# Side-chain swaps in an antibody Fv against a bacterial BON domain-containing protein

Target, a BON domain-containing protein: MVDGDTGGVVTLRGNVDSMAQKDLTTEYARDVEGVTKVNNEMTVSAMNKKPAESTVVEKVGALLEAVDDASITALVKTTLRYHRSTSALKPTVETHEGIVSMQGNATTAAQKDLATKLVSDLHGVKKVVNNMTVE

Starting Fv, numbered sequentially along each chain: VH: EVQLQESGAELMKPGASVKISCKATGYTSGPNIIEWIKQRPGHSLEWIGEIDIDYGSTYYNEKVKGKVTFTADASSNTAYMQLSSLTSEDSAVYYCARETLVDAYWGQGTTLTVSS VL: DIELTQSPATLSVTPGDSVSLSCRASQSVLKLLHWYQQKSHESPRLLIKYASLLVSGIPSRFSGSGSGTDFTLSINSVETEDFGVYFCQQGLEYPFTFGGGTKLDIK

Predicted complex (target, then binder):
């Protein structure tokens, strides 16, 4: 649900399945002509915030021992594959001295940006260079 | 608990087409992707491809190009695999599977027999 | 396609023996190597993910090791329920190929 006003301010309300979906909705609203500010008041399902799922990603990261470039590449590919919002991207991933580069195609700028954020938070990743093209 | 229920065994003639279903029930996190795997008698497992039930996106093993088509019905959480122009080489057990970050769930398998 | 070669093809053992099964990849799959067990007339069951992660509900007598191209599944003190075929699968690149399997038989 969208609630705009005379100042170009748009307020988004409703429920979404993930923080990624909430962020995507904000970015799309910002792209609408005449919008100067977006207030995103949407709520994220509590299930997407459950500590057990975050703990599982951290456990897999520790298991893969993401302290060298090969292990970081494996963790990046696994994280993107098993995340609902990024699983379709399928980038080429290379890691050099903790710097992760990604190439390929993304459907939206928001998906590309989400992939960068997810990878940047992974253990062992020093920097992300996202060279994916938006088509 | 996630469960995958496949359609029943099929006996088909060469040249025909068949459609196998995989209904997923239960909750798990992550993408709603169903993978398809073929196993001929006495042979290993062969990865056929995958479909995202929610978005309809597909990926096929090149070896099955032109043989296999995936479709899905998101409202019933069901994936389908159609095999066309059947030959005896298509006789196999066909599994559907769903992987998560740390687990995998498999259907019971659908036996397809193609005989003249 | 990445080829996975499993050895030996068949291994005959007595319950209580400890065994190791080998999987060799034609190119590095990093740690994205998974192990399945398939008993007669059953669907495959995931045992080990990411070379060494024991899947929930799988007995601790199963363990996995390796990275790159050489991987091992170990069963400490084989039980009668462990007989069947074991497959490795790589998860790095499409298509996600399987090895040819190792049959674990009772001696």
């Amino acid at each position: 649900m969208v609630d705009g006003d005379t100042g170009g301010v748009v307020t988004l309300r409703g429920n979404v399945d993930s923080m990624a979906q909430k962020d995507l909705t904000t970015e799309y609203a910002r792209d609408v002509e005449g919008v100067t500010k977006v207030n995103n008041e949407m709520t994220v399902s509590a299930m997407n915030k459950k500590p057990a799922e975050s703990t599982v990603v951290e456990k897999v990261g520790a298991l893969l021992e993401a302290v060298d470039d090969a292990s970081i590449t494996a963790l990046v590919k696994t994280t993107l594959r098993y995340h609902r919002s990024t699983s379709a991207l399928k980038p080429t991933v290379e890691t050099h001295e903790g710097i992760v580069s990604m190439q390929g195609n993304a459907t939206t700028a928001a998906q590309k940006d989400l992939a960068t954020k997810l990878v940047s938070d992974l253990h062992g990743v020093k920097k992300v260079v996202n060279n994916m093209t938006v088509e | 608990e996630v469960q995958l229920q496949e359609s029943g065994a099929e006996l088909m003639k060469p040249g025909a087409s068949v459609k196998i279903s995989c209904k997923a029930t239960g909750y798990t996190s992550g993408p709603n992707i169903i993978e398809w795997i073929k196993q001929r008698p006495g042979h290993s497992l062969e990865w056929i491809g995958e479909i995202d039930i929610d978005y309809g996106s597909t990926y096929y093993n090149e070896k099955v190009k032109g043989k296999v088509t995936f479709t899905a019905d998101a409202s019933s959480n069901t994936a389908y695999m159609q095999l066309s122009s059947l030959t005896s080489e298509d006789s196999a057990v066909y599994y559907c599977a769903r992987e998560t970050l740390v687990d995998a769930y498999w259907g019971q398998g659908t036996t397809l027999t193609v005989s003249s | 396609d990445i080829e996975l070669t499993q050895s030996p093809a068949t291994l005959s053992v007595t319950p209580g023996d400890s065994v190791s099964l080998s999987c060799r990849a034609s190119q590095s799959v990093l740690k994205l190597l998974h192990w399945y067990q398939q008993k007669s007339h059953e669907s495959p069951r995931l045992l080990i993910k990411y070379a060494s992660l024991l899947v929930s509900g799988i007995p601790s007598r199963f363990s996995g090791s390796g990275s790159g191209t050489d991987f091992t599944l170990s069963i400490n003190s084989v039980e009668t329920e462990d007989f069947g075929v074991y497959f490795c699968q790589q998860g790095l690149e499409y298509p996600f190929t399987f090895g040819g399997g190792t049959k674990l038989d009772i001696k």

All structures and binding outcomes here were computed, not measured.

## Candidate 1

Light K31I in CDR-L1 replaced a lysine that lay against target L64 and formed a salt bridge with E65. Light G91S in CDR-L3 replaced a glycine with no lasting contact. Predicted affinity stayed about level, and neither swap was kept. Light I31 rested on target L63 and L64, while light S91 found no partner. Added hydrophobic contact may have offset the lost salt bridge.

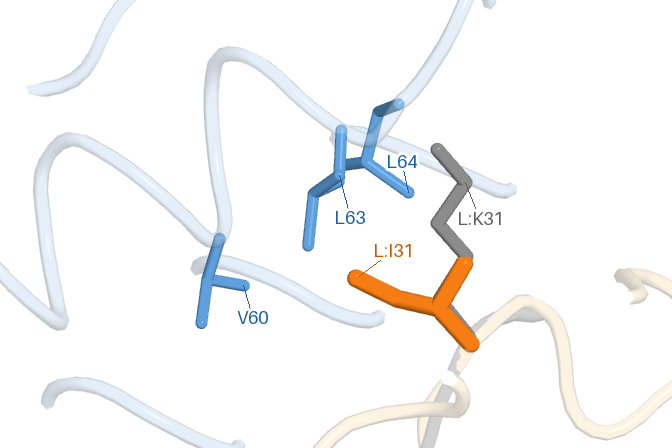
Light K31I near target V60, L63 and L64, with the old side chain overlaid in gray, the new one orange and target residues blue. Only one of the repeated predictions is pictured each time, with dashes for its possible hydrogen bonds; a bond that most other predictions lack is treated as absent in the text.

## Candidate 2

Light K31I was tried alone, again removing the partner of target E65. It was predicted to be harmless but no help, so the parent stayed. Isoleucine again met target L63 and L64, suggesting that the salt bridge was replaceable.

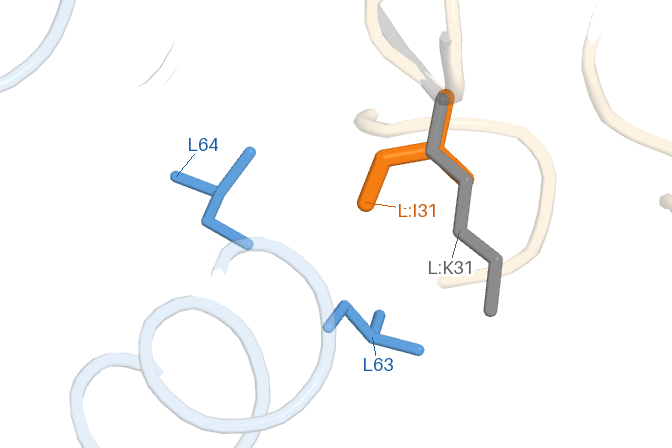
Light K31I beside target L63 and L64, with the parent overlaid on the new pose.

## Candidate 3

Light Y50S removed a CDR-L2 ring that touched target V60, L63 and T78. The modelled interaction hardly changed, and the swap was dropped. Serine made no lasting contact, so the ring apparently contributed less than its position suggested.

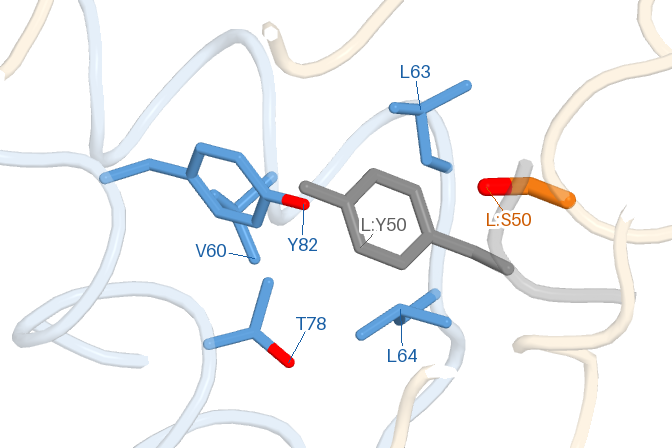
Light Y50S with target V60, L63, L64, T78 and Y82.

## Candidate 4

Heavy S29K in CDR-H1 came with heavy E50Y in CDR-H2. The serine had grazed target E53, and the glutamate had formed salt bridges with target R81 and K90. The predicted effect was negative, and the parent was retained. The complex could not be placed reliably, leaving the new contacts unknown. Losing the acid beside those basic residues was a plausible cause, though neither swap was tested alone.

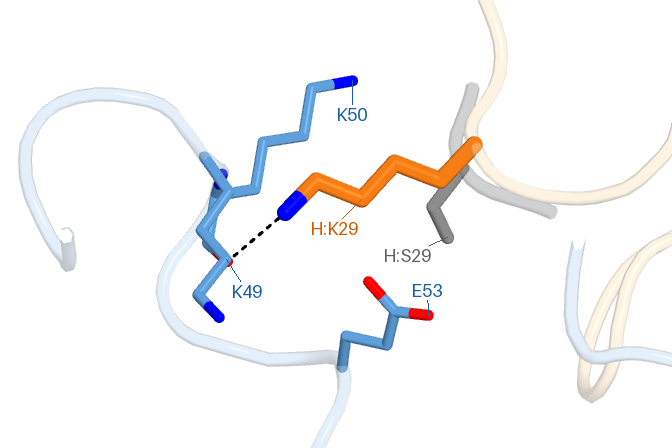
Heavy S29K with target K49, K50 and E53.

## Candidate 5

Heavy G30D changed a CDR-H1 glycine with a backbone hydrogen bond to target R84. Light Y94E changed a CDR-L3 tyrosine that hydrogen-bonded to target R81 and leaned on K90. Predicted affinity increased, and both swaps entered the parent.

Heavy D30 only brushed target R84, which gained a backbone hydrogen bond with heavy T28, and light E94 just reached target K90. Extra negative charge near this basic patch may have helped even without close pairing, but the credit could not be divided.

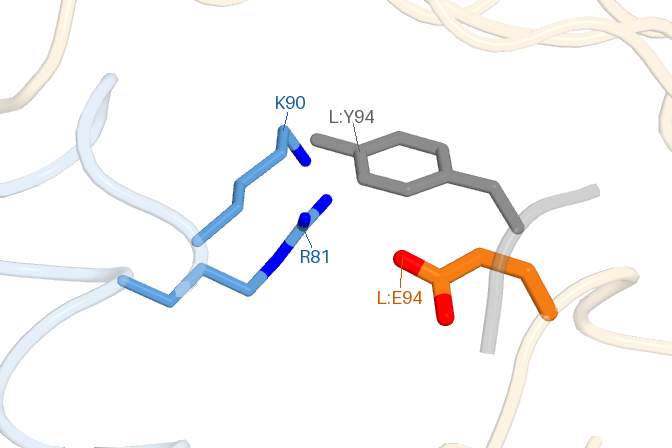
Light Y94E with target R81 and K90.

## Candidate 6

Heavy L101F enlarged a CDR-H3 residue nestled against target V56, V57, V60 and Y82. The predicted effect was neutral, so leucine stayed. Phenylalanine kept those contacts and added target T78 and T79. Leucine probably already supplied enough hydrophobic bulk.

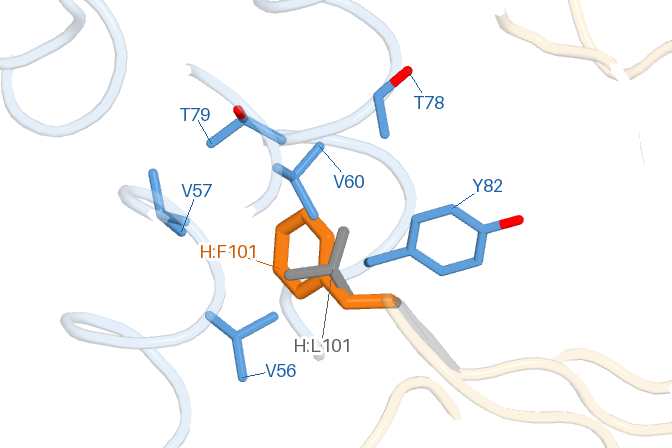
Heavy L101F among target V56, V57, V60, T78, T79 and Y82.

## Candidate 7

Heavy D30T removed the acid at the edge of target R84, and light K31P removed the lysine touching target L64 and paired with E65. The modelled interaction got weaker, and both were discarded.

Heavy T30 made a backbone hydrogen bond to target R84, light P31 touched target L64, and the heavy chain lost contacts with target S87 and A88. Since isoleucine had been tolerated at light 31, the missing salt bridge seemed an insufficient explanation. Proline's backbone constraints, the lost heavy-chain charge, or both could have mattered.

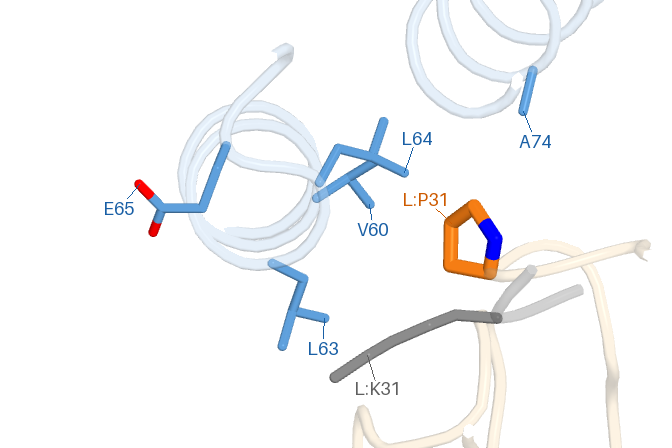
Light K31P with target V60, L63, L64, E65 and A74.

## Candidate 8

Heavy Y27L altered a CDR-H1 residue with no persistent target contact. Predicted affinity was essentially unchanged, and the parent stood. Leucine also stayed off the target, which likely explained the indifference.

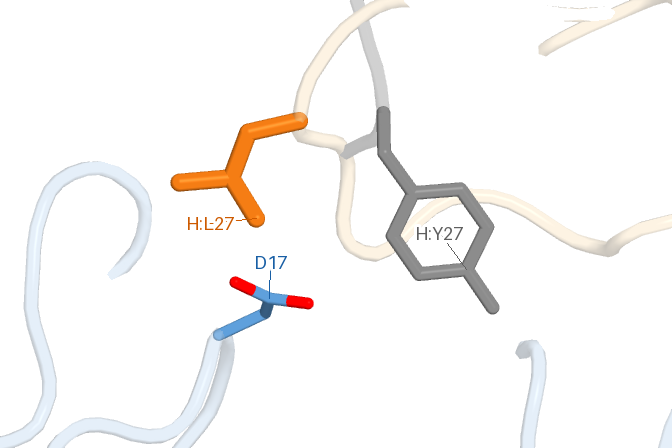
Heavy Y27L and target D17, with the parent overlaid on the new pose.

## Candidate 9

Heavy P31Q replaced a CDR-H1 proline lying against target Y82, H83, R84 and S87. The swap was predicted to be harmless, without a gain, and was not kept. Glutamine retained only target Y82 and S87, suggesting that the other contacts were dispensable.

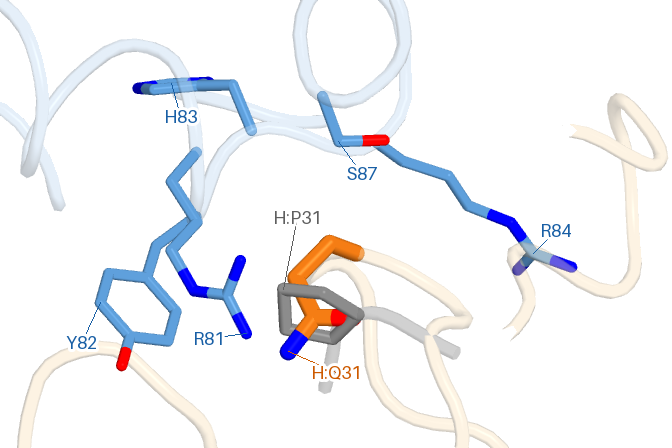
Heavy P31Q with target R81, Y82, H83, R84 and S87.

## Candidate 10

Light L32Y replaced a CDR-L1 leucine that only skimmed target L64, A74 and T78. The modelled interaction got stronger, and this became the parent.

Tyrosine settled against those residues and hydrogen-bonded to the backbone of target A74 and L75. Light E94 also gained a salt bridge with target R81, although light L30 and Y50 lost some packing. The longer side chain probably filled space that leucine had left, while bringing a hydroxyl within reach of the helix.

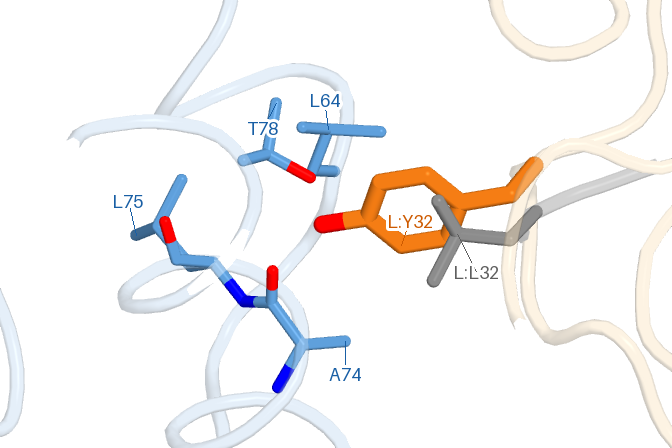
Light L32Y with target L64, A74, L75 and T78.

## Candidate 11

Heavy E99T shortened a CDR-H3 residue that touched and hydrogen-bonded to target Y82. Alongside it, light K31P removed the salt bridge to target E65. Predicted affinity decreased sharply, and the parent was kept.

Heavy T99 preserved the hydrogen bond, and light P31 met target L63 and L64. Nearby, heavy L101 lost target V60, while light Y32 traded target L64 for V60. Proline, shared with candidate 7, may have disturbed CDR-L1, but it was never isolated, and the contacts did not explain so large a drop.

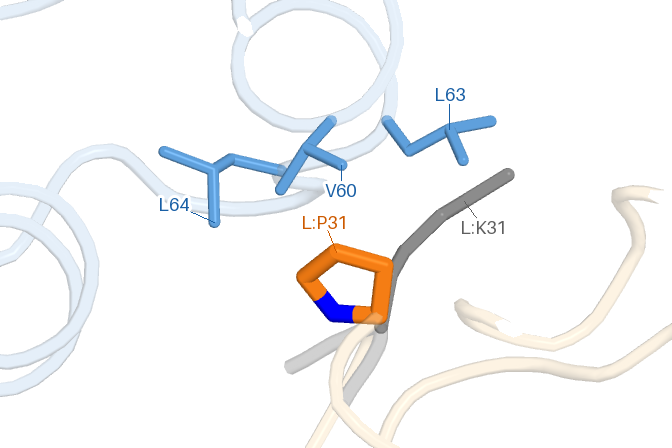
Light K31P near target V60, L63 and L64, with the parent overlaid on the new pose.

## Candidate 12

Heavy P31T, heavy E35G and light Y32Q came together. The proline had lain along target Y82 to R84 and S87, the CDR-H1 glutamate had paired with target R81, and the tyrosine had engaged target L64, A74, L75 and T78. The combination was predicted to be harmful and was dropped.

Heavy T31 kept the same contacts as the tolerated glutamine. Light Q32 made only a hydrogen bond to target T78, and target R81 lost its salt bridges to heavy 35 and light E94. The missing ring and acid therefore seemed the likelier causes.

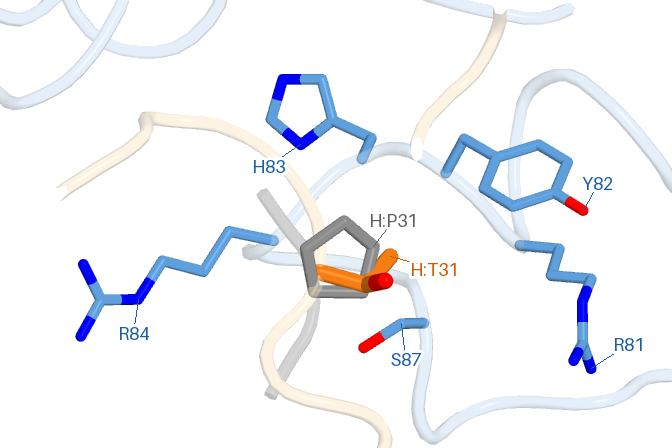
Heavy P31T with target R81, Y82, H83, R84 and S87.

## Candidate 13

Heavy S29P changed a serine that grazed target E53 and R84. Light Y32F removed the hydroxyl from the tyrosine bonded to the backbone of target A74 and L75. Predicted affinity decreased, so neither was adopted.

Light F32 kept the ring's packing without the hydrogen bonds, and heavy P29 brushed target R84. This suggested a role for the hydroxyl, although proline in CDR-H1 could also have been responsible.

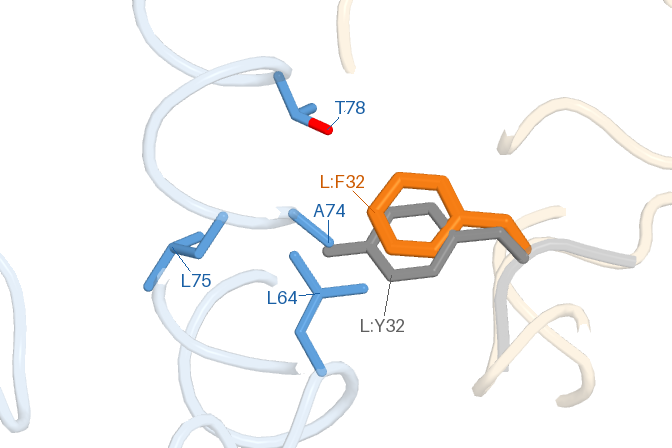
Light Y32F with target L64, A74, L75 and T78.

## Candidate 14

Heavy D52N in CDR-H2 joined heavy E99V and V102D in CDR-H3. The aspartate had hydrogen-bonded to target S87 and touched A88, the glutamate had bonded to target Y82, and the valine had scarcely reached target V56 and V60. The predicted effect was positive, and all three were carried forward.

Heavy N52 kept the bond to target S87, heavy V99 only grazed target Y82, and heavy D102 formed a salt bridge with target K59. Heavy L101 gained target K59 and L63 while losing V57, and light Y32 lost its bond to target L75. The new charge pair and shifted packing offered a likely explanation, though no swap was isolated.

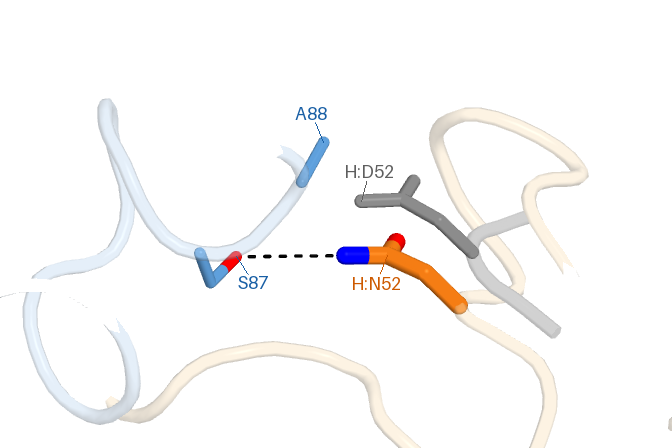
Heavy D52N with target S87 and A88.

## Candidate 15

Heavy V99T put a hydroxyl on a side chain in faint contact with target Y82. The modelled interaction stayed about as strong, and valine remained. Threonine only skimmed target R81 and Y82, suggesting little dependence on polarity here. Light Y32 lost its bond to the target A74 backbone at no evident cost.

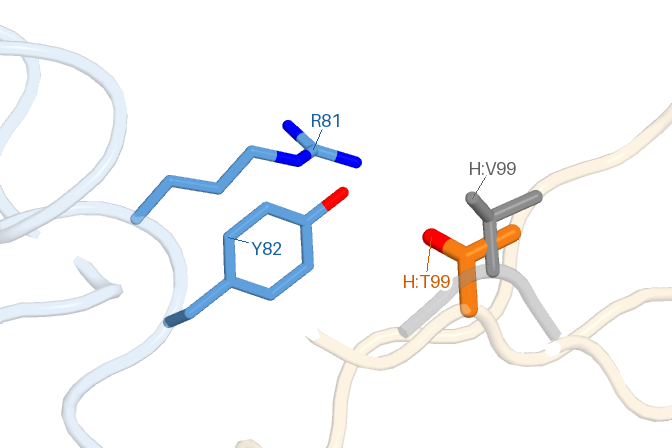
Heavy V99T with target R81 and Y82.

## Final design and the target's preferences

Candidate 14 was the best overall, with a confidently modelled interface and far higher predicted affinity than the start. It carried heavy G30D, D52N, E99V and V102D, plus light L32Y and Y94E.

Final sequence: VH: EVQLQESGAELMKPGASVKISCKATGYTSDPNIIEWIKQRPGHSLEWIGEINIDYGSTYYNEKVKGKVTFTADASSNTAYMQLSSLTSEDSAVYYCARVTLDDAYWGQGTTLTVSS VL: DIELTQSPATLSVTPGDSVSLSCRASQSVLKYLHWYQQKSHESPRLLIKYASLLVSGIPSRFSGSGSGTDFTLSINSVETEDFGVYFCQQGLEEPFTFGGGTKLDIK

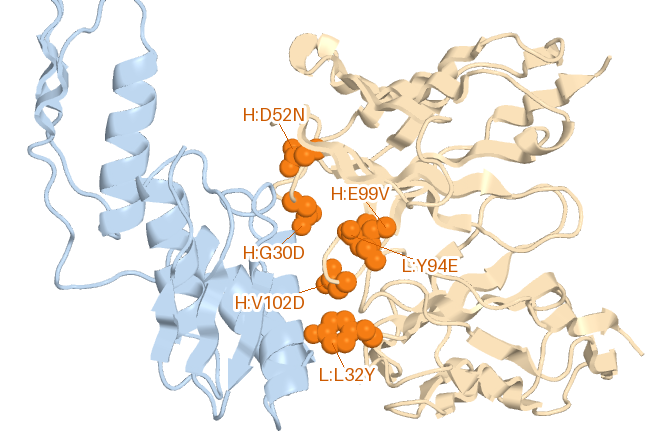
The final complex, with the target pale blue, the binder pale orange and side chains that differ from the start as orange spheres.

The predictions favored acids facing the target's basic residues: heavy E35 and E50 at target R81, heavy E50 and light E94 at target K90, and heavy D102 at target K59. Support for these came from contacts and combined swaps. The clearest single preference was tyrosine at light 32, offering both a ring against target L64, A74 and T78 and a hydroxyl whose partners could vary.

Heavy 101 suited a hydrophobic side chain, leucine or phenylalanine, against target V60 and Y82, while polar heavy N52 met target S87. Heavy 27, 31 and 99 and light 31 and 50 each tolerated a substitution without gain.

The predictions disfavored combinations that removed heavy E35 or E50, stripped light Y32 of its ring or hydroxyl, or placed proline at light 31 or heavy 29.